The surface that this binder covers on the B12-binding domain of human methionine synthase has two main parts: the exposed face of a helix, and a neighbouring pocket lined by strands and loops. The binder is a helical miniprotein of 89 residues. Every structure and outcome described here is a computed prediction, and none rests on a binding experiment.

Target sequence: QGTIVLATVKGDVHDIGKNIVGVVLGCNNFRVIDLGVMTPCDKILKAALDHKADIIGLSGLITPSLDEMIFVAKEMERLAIRIPLLIGGATTSKTHTAVKIAPRYSAPVIHVLDASKSVVVCSQLLDENLKDEYFE

Starting binder sequence: SLYARRRLAMARRKAEKILKALKQQLRQQKREVEGGEKMSQEAKEFVAAMERLKGQAEEALRRNDAAMIERVIENFKRAVERFPSFLRW

This is the structural model for those sequences.
């Protein structure tokens, strides 16, 4: 079990796919904190810290959401937050994530296209965190 | 027992969230067809699977049957794996 914060980024209102991701993660025993849509960066990060989130997931389906995702990653780095970041959305890609977002953030940044992949990625990230805590 | 009631309540919450999400997804698919988009065979299979699962969830919740509710949860997980192209976020 782990805590996952999900949000549709500032300026974006698309949430049907994010809601499916949240439900399937909940069915797989993750604790999901869904912040809804049009969520500004400071609200995302405050919620993640308040709930001790293990993972943050960002959703966005319009081109301006790409810039907002980059901004969130840069703010997390600036604030020394090291929570793994999942990138969703139809306008994102594995290449965009690797070239535009991941270089801004020193913890994992993983492109997750769909709900089924979200379960696998979250499970792997949580297992790695537990292993590191156990042996550290 | 208290543990059995707690497990049923948790399972019911999952199934209720599944049902709400299925209704949203089916409404989105209907709007896309009404907007002139042609429905592929895979999309028809997706809609049929979601409609069947919706009915299963409704019946399981109505009966408040723990085994039926757990089956809905497992069938939903399987459907998510089978139809990834319709479940982007």
């Amino acid at each position: 079990q782990g805590t996952i914060v999900l949000a549709t980024v500032k300026g974006d209102v698309h949430d049907i796919g994010k809601n499916i991701v949240g439900v399937v993660l909940g069915c797989n025993n993750f604790r999901v904190i869904d912040l809804g849509v049009m969520t500004p960066c400071d609200k995302i990060l405050k919620a993640a810290l308040d709930h001790k989130a293990d993972i943050i997931g960002l959703s966005g389906l319009i081109t301006p959401s790409l810039d907002e995702m980059i901004f969130v990653a840069k703010e997390m780095e600036r604030l020394a937050i090291r929570i793994p970041l999942l990138i969703g959305g139809a306008t994102t890609s594995k290449t965009h994530t690797a070239v535009k977002i991941a270089p801004r953030y020193s913890a994992p940044v993983i492109h997750v296209l769909d709900a089924s992949k979200s379960v696998v990625v979250c499970s792997q990230l949580l297992d790695e965190n537990l292993k590191d805590e156990y042996f550290e | 027992s208290l543990y059995a009631r707690r497990r049923l309540a948790m399972a019911r919450r999952k199934a209720e969230k599944i049902l709400k999400a299925l209704k949203q997804q089916l409404r989105q698919q209907k709007r896309e067809v009404e907007g002139g988009e042609k429905m592929s065979q895979e999309a028809k299979e997706f809609v049929a699977a979601m409609e069947r699962l919706k009915g299963q969830a409704e019946e399981a919740l109505r009966r408040n049957d723990a085994a039926m509710i757990e089956r809905v949860i497992e069938n939903f997980k399987r459907a998510v794996e089978r139809f990834p192209s319709f479940l982007r976020w």

The binder's first and third helices lie against the target helix that runs from Ile16 to Asn28. Its tail passes along target Leu113 to Ala115 and ends in Trp89, which sits in the pocket. Each design is built on, and compared with, the best one so far, called the baseline.

With asparagine in place of Lys17 and leucine in place of Gln25, both in the first helix, the design ranks better than the start. Position 17 touches target Val23 either way. Gln25 only grazes target Ile16 and Ile20, whereas leucine rests against Ile20. A nonpolar side chain plausibly suits that nonpolar patch, but neither mutation is tested alone. Both enter the baseline.

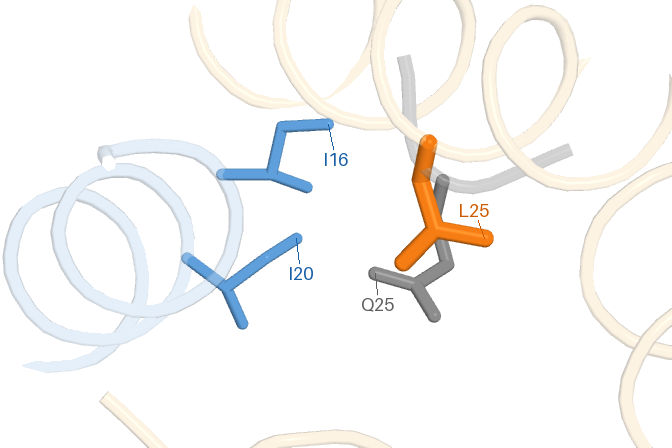
Leucine in place of Gln25 beside target Ile16 and Ile20, with the old side chain gray, the new one orange and target residues blue. In every panel, a dashed line is a polar contact in that particular model; a bond that most other predictions lack is treated as absent in the text.

Leucine in place of Glu81, in the third helix, scores about level with the baseline. Both side chains only brush target Ser116, so there is probably little surface for leucine to bury. Glu81 stays.

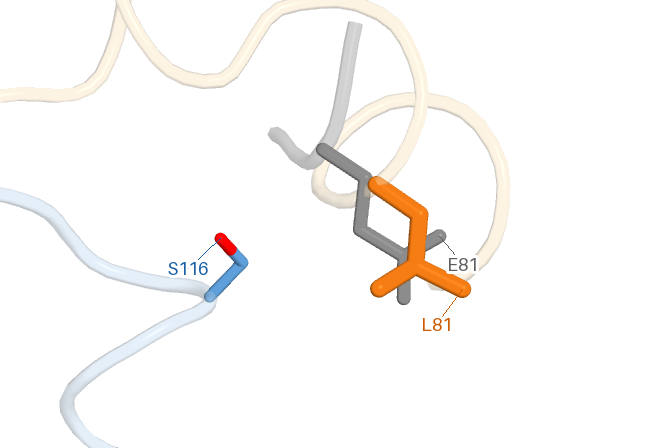
Leucine in place of Glu81, near target Ser116.

Pairing leucine in place of Glu81 with phenylalanine in place of Trp89 also leaves the ranking much the same. Position 81 remains at the fringe. In the pocket, the smaller ring gives up target Leu6 and Asp114 but still meets Lys18, Val21, Gly57, Ser59, Gly88 and Val112, which seems to suffice. Neither mutation is kept.

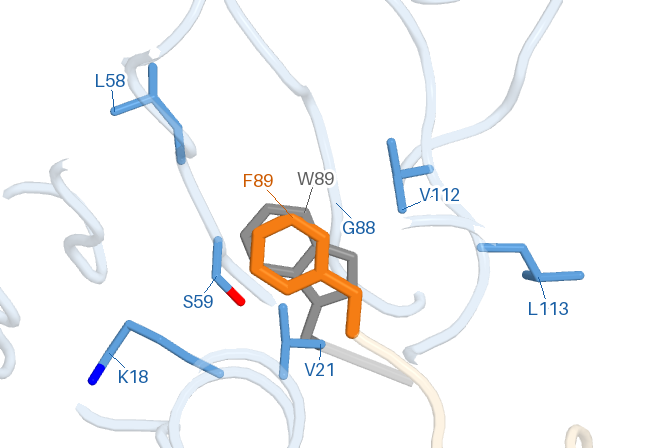
Phenylalanine in place of Trp89, among target Lys18, Val21, Ser59 and Val112.

Valine in place of Ile73, in the third helix, probably ranks worse and is set aside. Valine is a carbon smaller and may fit less snugly, although both residues touch target Cys27. Elsewhere, binder Leu25 and Trp89 lose some packing, but the contacts offer no clear cause.

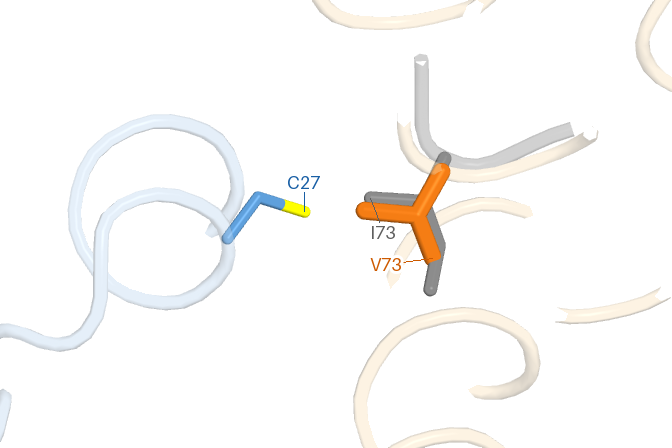
Valine in place of Ile73, next to target Cys27.

Glutamine in place of Lys14, together with asparagine in place of Trp89, makes a far poorer predicted binder. In the first helix, position 14 stays on target Cys27 but trades a hydrogen bond to Asn29 for one to the backbone of Gly26. The binder's Asn89 forms hydrogen bonds in the pocket, yet no longer reaches target Leu6, Gly57 or Val112. A small polar side chain probably leaves this largely nonpolar space underfilled, though either mutation could contribute. Both are dropped.

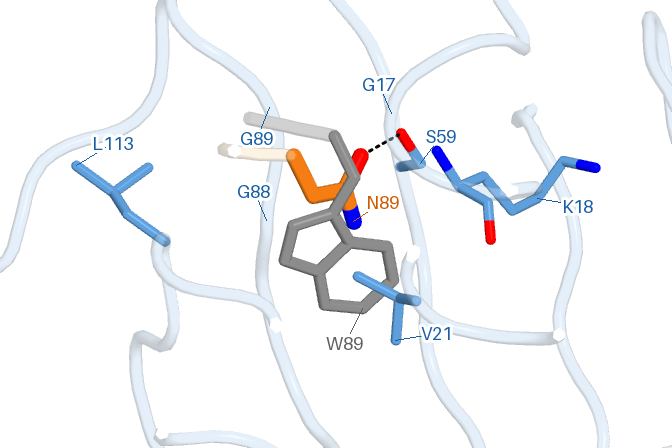
Asparagine in place of Trp89, with target Gly17, Lys18, Val21, Ser59 and Gly88.

On its own, phenylalanine in place of Trp89 ranks about even with the baseline. It cannot reproduce tryptophan's side-chain hydrogen bond to the backbone of target Val112, but it still lies against that residue and the strand from Gly57 to Ser59. This suggests that filling the pocket matters more than that bond. The baseline keeps tryptophan.

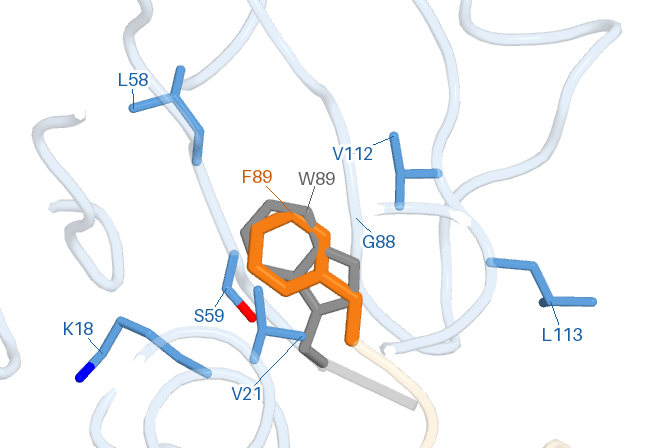
Phenylalanine in place of Trp89, with target Val21, Leu58, Ser59 and Val112.

Leucine in place of Trp89 comes out far behind in the prediction and is discarded. It touches target Gly17, Lys18, Val21 and Gly88, but like asparagine it loses Gly57 and Val112, which phenylalanine retains. Being nonpolar is apparently not enough, and a short, branched side chain may lack the reach to span the pocket.

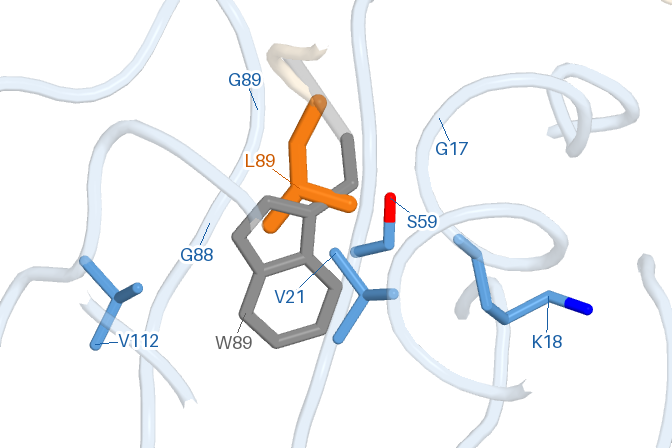
Leucine in place of Trp89, shown with target Gly17, Lys18, Val21, Gly88 and Val112.

A design with isoleucine in place of Arg88 and phenylalanine in place of Trp89 scores below the baseline. Isoleucine keeps arginine's contact with target Leu113 and adds Ala90, while the ring sits much as it does in the other phenylalanine designs. Because phenylalanine alone is neutral, the loss points to position 88, at least in this pairing. Arginine's positive charge may suit the nearby target Asp114, though the baseline shows no salt bridge there. The pair is not retained.

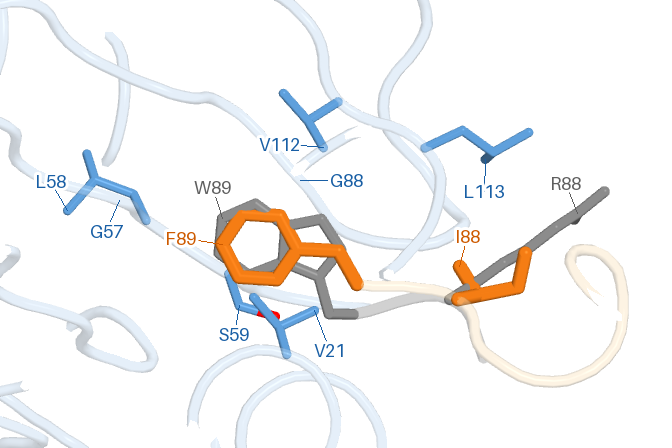
Isoleucine in place of Arg88 and phenylalanine in place of Trp89, with target Val21, Gly57, Val112 and Leu113.

Valine in place of Ile18 with tyrosine in place of Lys77 ranks worse. The original residues meet target Cys27 from the first and third helices, and both contacts disappear. Valine keeps only target Val23, while tyrosine lies on target Val24 and hydrogen bonds to the backbone of Ser116. The backbone bond from binder Leu87 to target Ala115 also goes. Uncovering Cys27 or loosening the tail could explain the result, and the baseline stands.

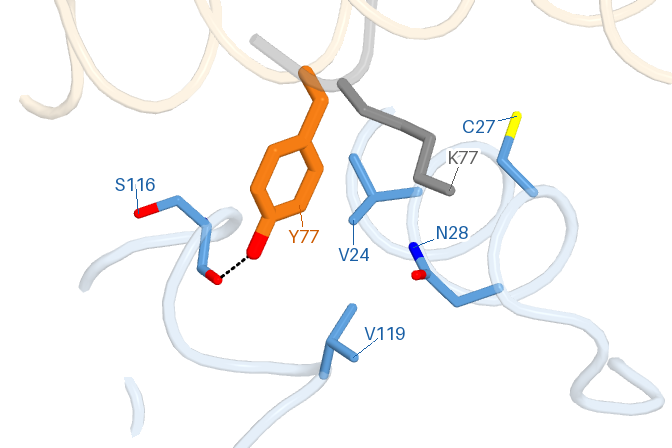
Tyrosine in place of Lys77, amid target Val24, Cys27, Asn28 and Ser116.

Tyrosine in place of Phe76, in the third helix, makes little difference to the ranking. The ring stays over target Val23 and Val24, losing Cys27, and its hydroxyl bonds to the backbone of target Ile20. That bond may merely repay the cost of burying a polar group. Phe76 remains.

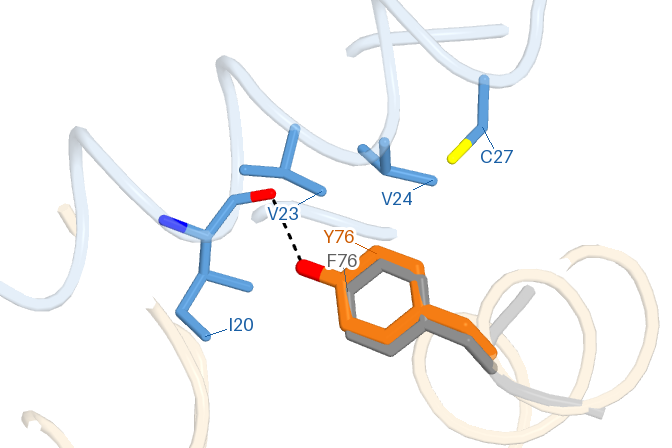
Tyrosine in place of Phe76, with target Ile20, Val23, Val24 and Cys27.

With methionine in place of Leu87, the design is predicted to bind better and becomes the baseline. This tail residue keeps its backbone hydrogen bond to target Ala115 but loses leucine's contact with Ile20, so its own contacts do not explain the gain. Binder Trp89 picks up a hydrogen bond to target Ser59 and a contact with target Gly89, so perhaps the flexible methionine lets the tail settle more comfortably.

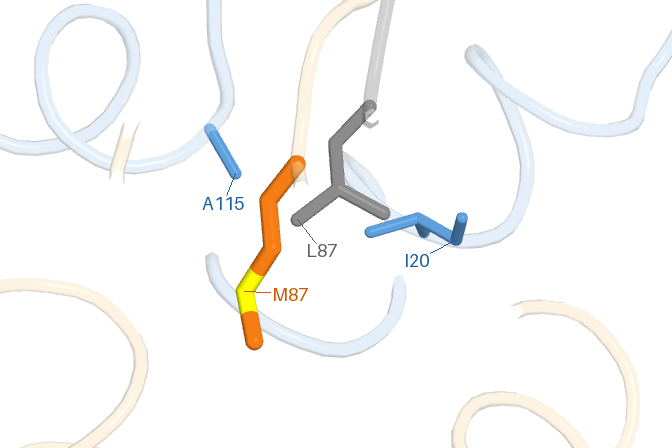
Methionine in place of Leu87, near target Ile20 and Ala115.

Phenylalanine in place of Val80 plus tyrosine in place of Pro84 scores far below this baseline. In the third helix, position 80 keeps target Val24 and Ala115 and exchanges Ser116 for Ile20. In the following loop, tyrosine leans on target Asp114, which proline only skims. Meanwhile, binder Met87 loses its backbone bond to target Ala115. The bulky rings may displace the tail, or the loop may miss proline's rigidity; their effects cannot be separated, and neither mutation is adopted.

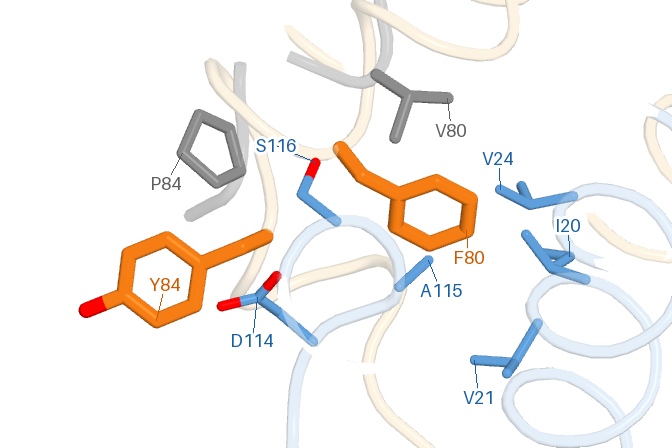
Phenylalanine in place of Val80 and tyrosine in place of Pro84, with target Ile20, Val24, Asp114 and Ala115.

Leucine in place of Ala21 and histidine in place of Gln28, both in the first helix, come out ahead in the prediction. Alanine reaches only target Val23, while leucine also covers Asn19 and Ile20. Histidine rests on target Ile16, where glutamine has no lasting contact. Between them, binder Gln24 gains hydrogen bonds to target Asp15 and Asn19. Fuller coverage of the target helix is the likely reason, with the credit belonging to the pair. Both join the baseline.

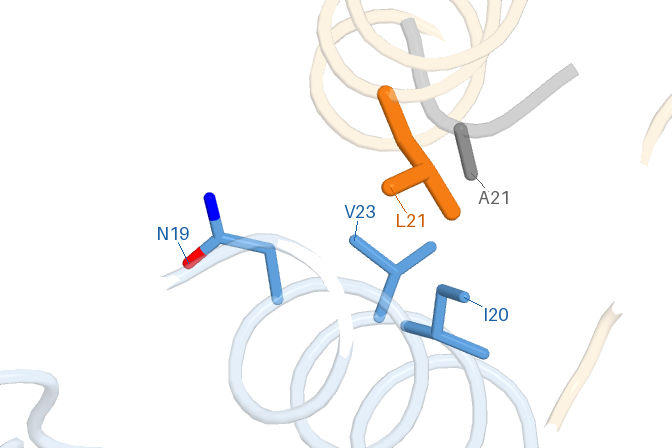
Leucine in place of Ala21, beside target Asn19, Ile20 and Val23.

Methionine in place of Trp89 ranks on a par with the updated baseline. It touches less of the pocket, but holds on to target Val21, Gly57, Gly88 and Val112. Its unbranched chain may reach where leucine cannot, although the two are tried on different baselines. A new salt bridge from binder Arg88 to target Asp114 may also compensate. Tryptophan stays.

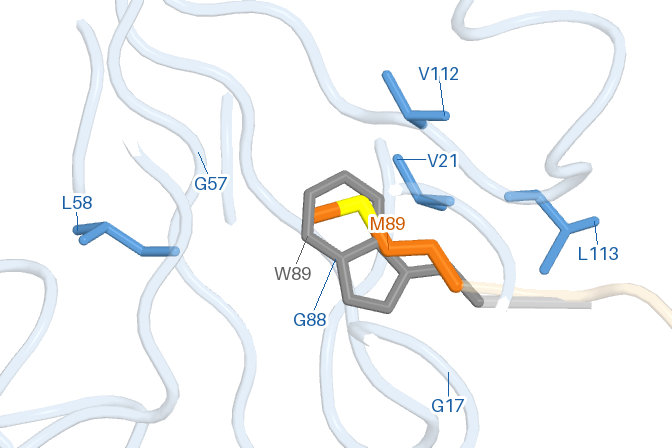
Methionine in place of Trp89, among target Val21, Gly57, Gly88 and Val112.

Valine in place of Ile18, this time alone, scores about the same as the baseline and is not carried forward. Its contact shifts from target Cys27 to Val23, apparently an even trade. This hints that tyrosine at binder position 77 is the costly half of the earlier pair, though the baseline has since changed.

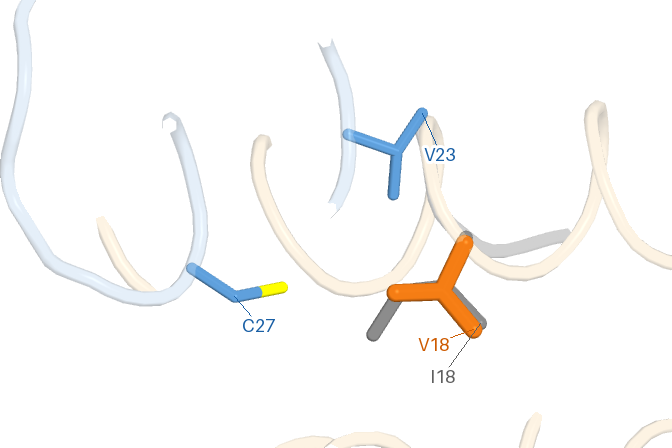
Valine in place of Ile18, with target Val23 and Cys27.

Phenylalanine in place of Trp89, on this baseline, is again predicted to bind about equally well. The side-chain hydrogen bond to target Ser59 goes, but the ring still spans Val21, Gly57 and Val112, consistent with reach being what counts. The baseline is unchanged.

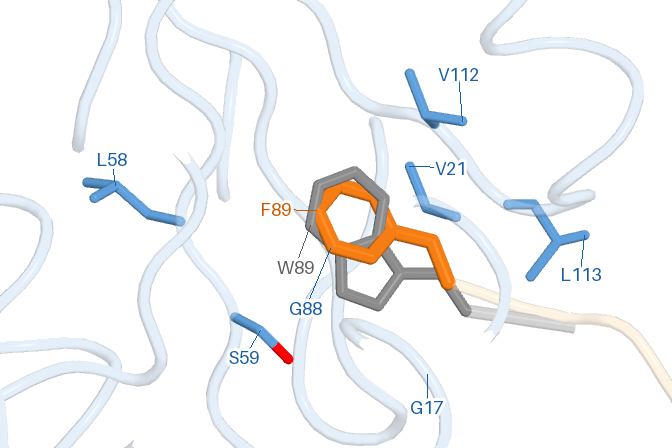
Phenylalanine in place of Trp89, shown with target Gly17, Val21, Ser59 and Val112.

The best design overall carries asparagine in place of Lys17, leucine in place of Ala21, leucine in place of Gln25, histidine in place of Gln28 and methionine in place of Leu87. It ranks far better than the start, and its interface is predicted with confidence.

Its sequence: SLYARRRLAMARRKAENILKLLKQLLRHQKREVEGGEKMSQEAKEFVAAMERLKGQAEEALRRNDAAMIERVIENFKRAVERFPSFMRW

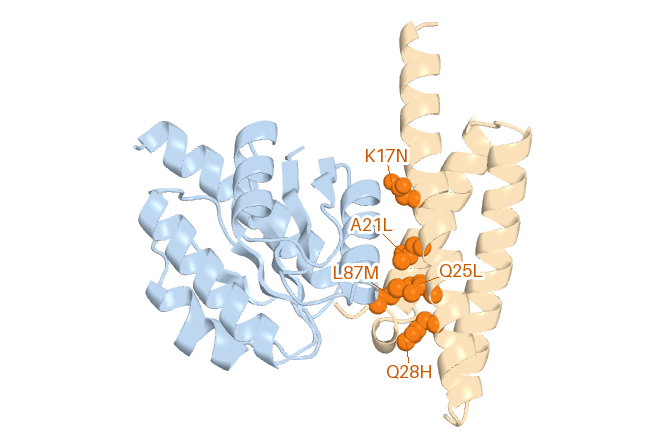
The whole final complex, with the target pale blue, the binder pale orange and the side chains that differ from the start as orange spheres.

Against this target, the predictions favor a side chain at binder position 89 that reaches target Gly57 and Val112. Tryptophan, phenylalanine and methionine all serve, while leucine, and probably asparagine, should be avoided. In the rest of the tail they favor methionine at 87, with its backbone bonded to target Ala115, and apparently arginine over isoleucine at 88.

Along the target helix, they favor broad, mostly nonpolar coverage: binder Leu21 and Leu25 around target Ile20 and binder His28 on target Ile16, each supported only as part of a pair, with binder Gln24 supplying hydrogen bonds. Near target Cys27, binder position 18 accepts isoleucine or valine and position 76 phenylalanine or tyrosine, while Lys14, Ile73 and Lys77 are probably best left alone. The predictions disfavor placing large rings at 80 and 84 together, where the compact valine and proline leave the tail's backbone bond to the target intact.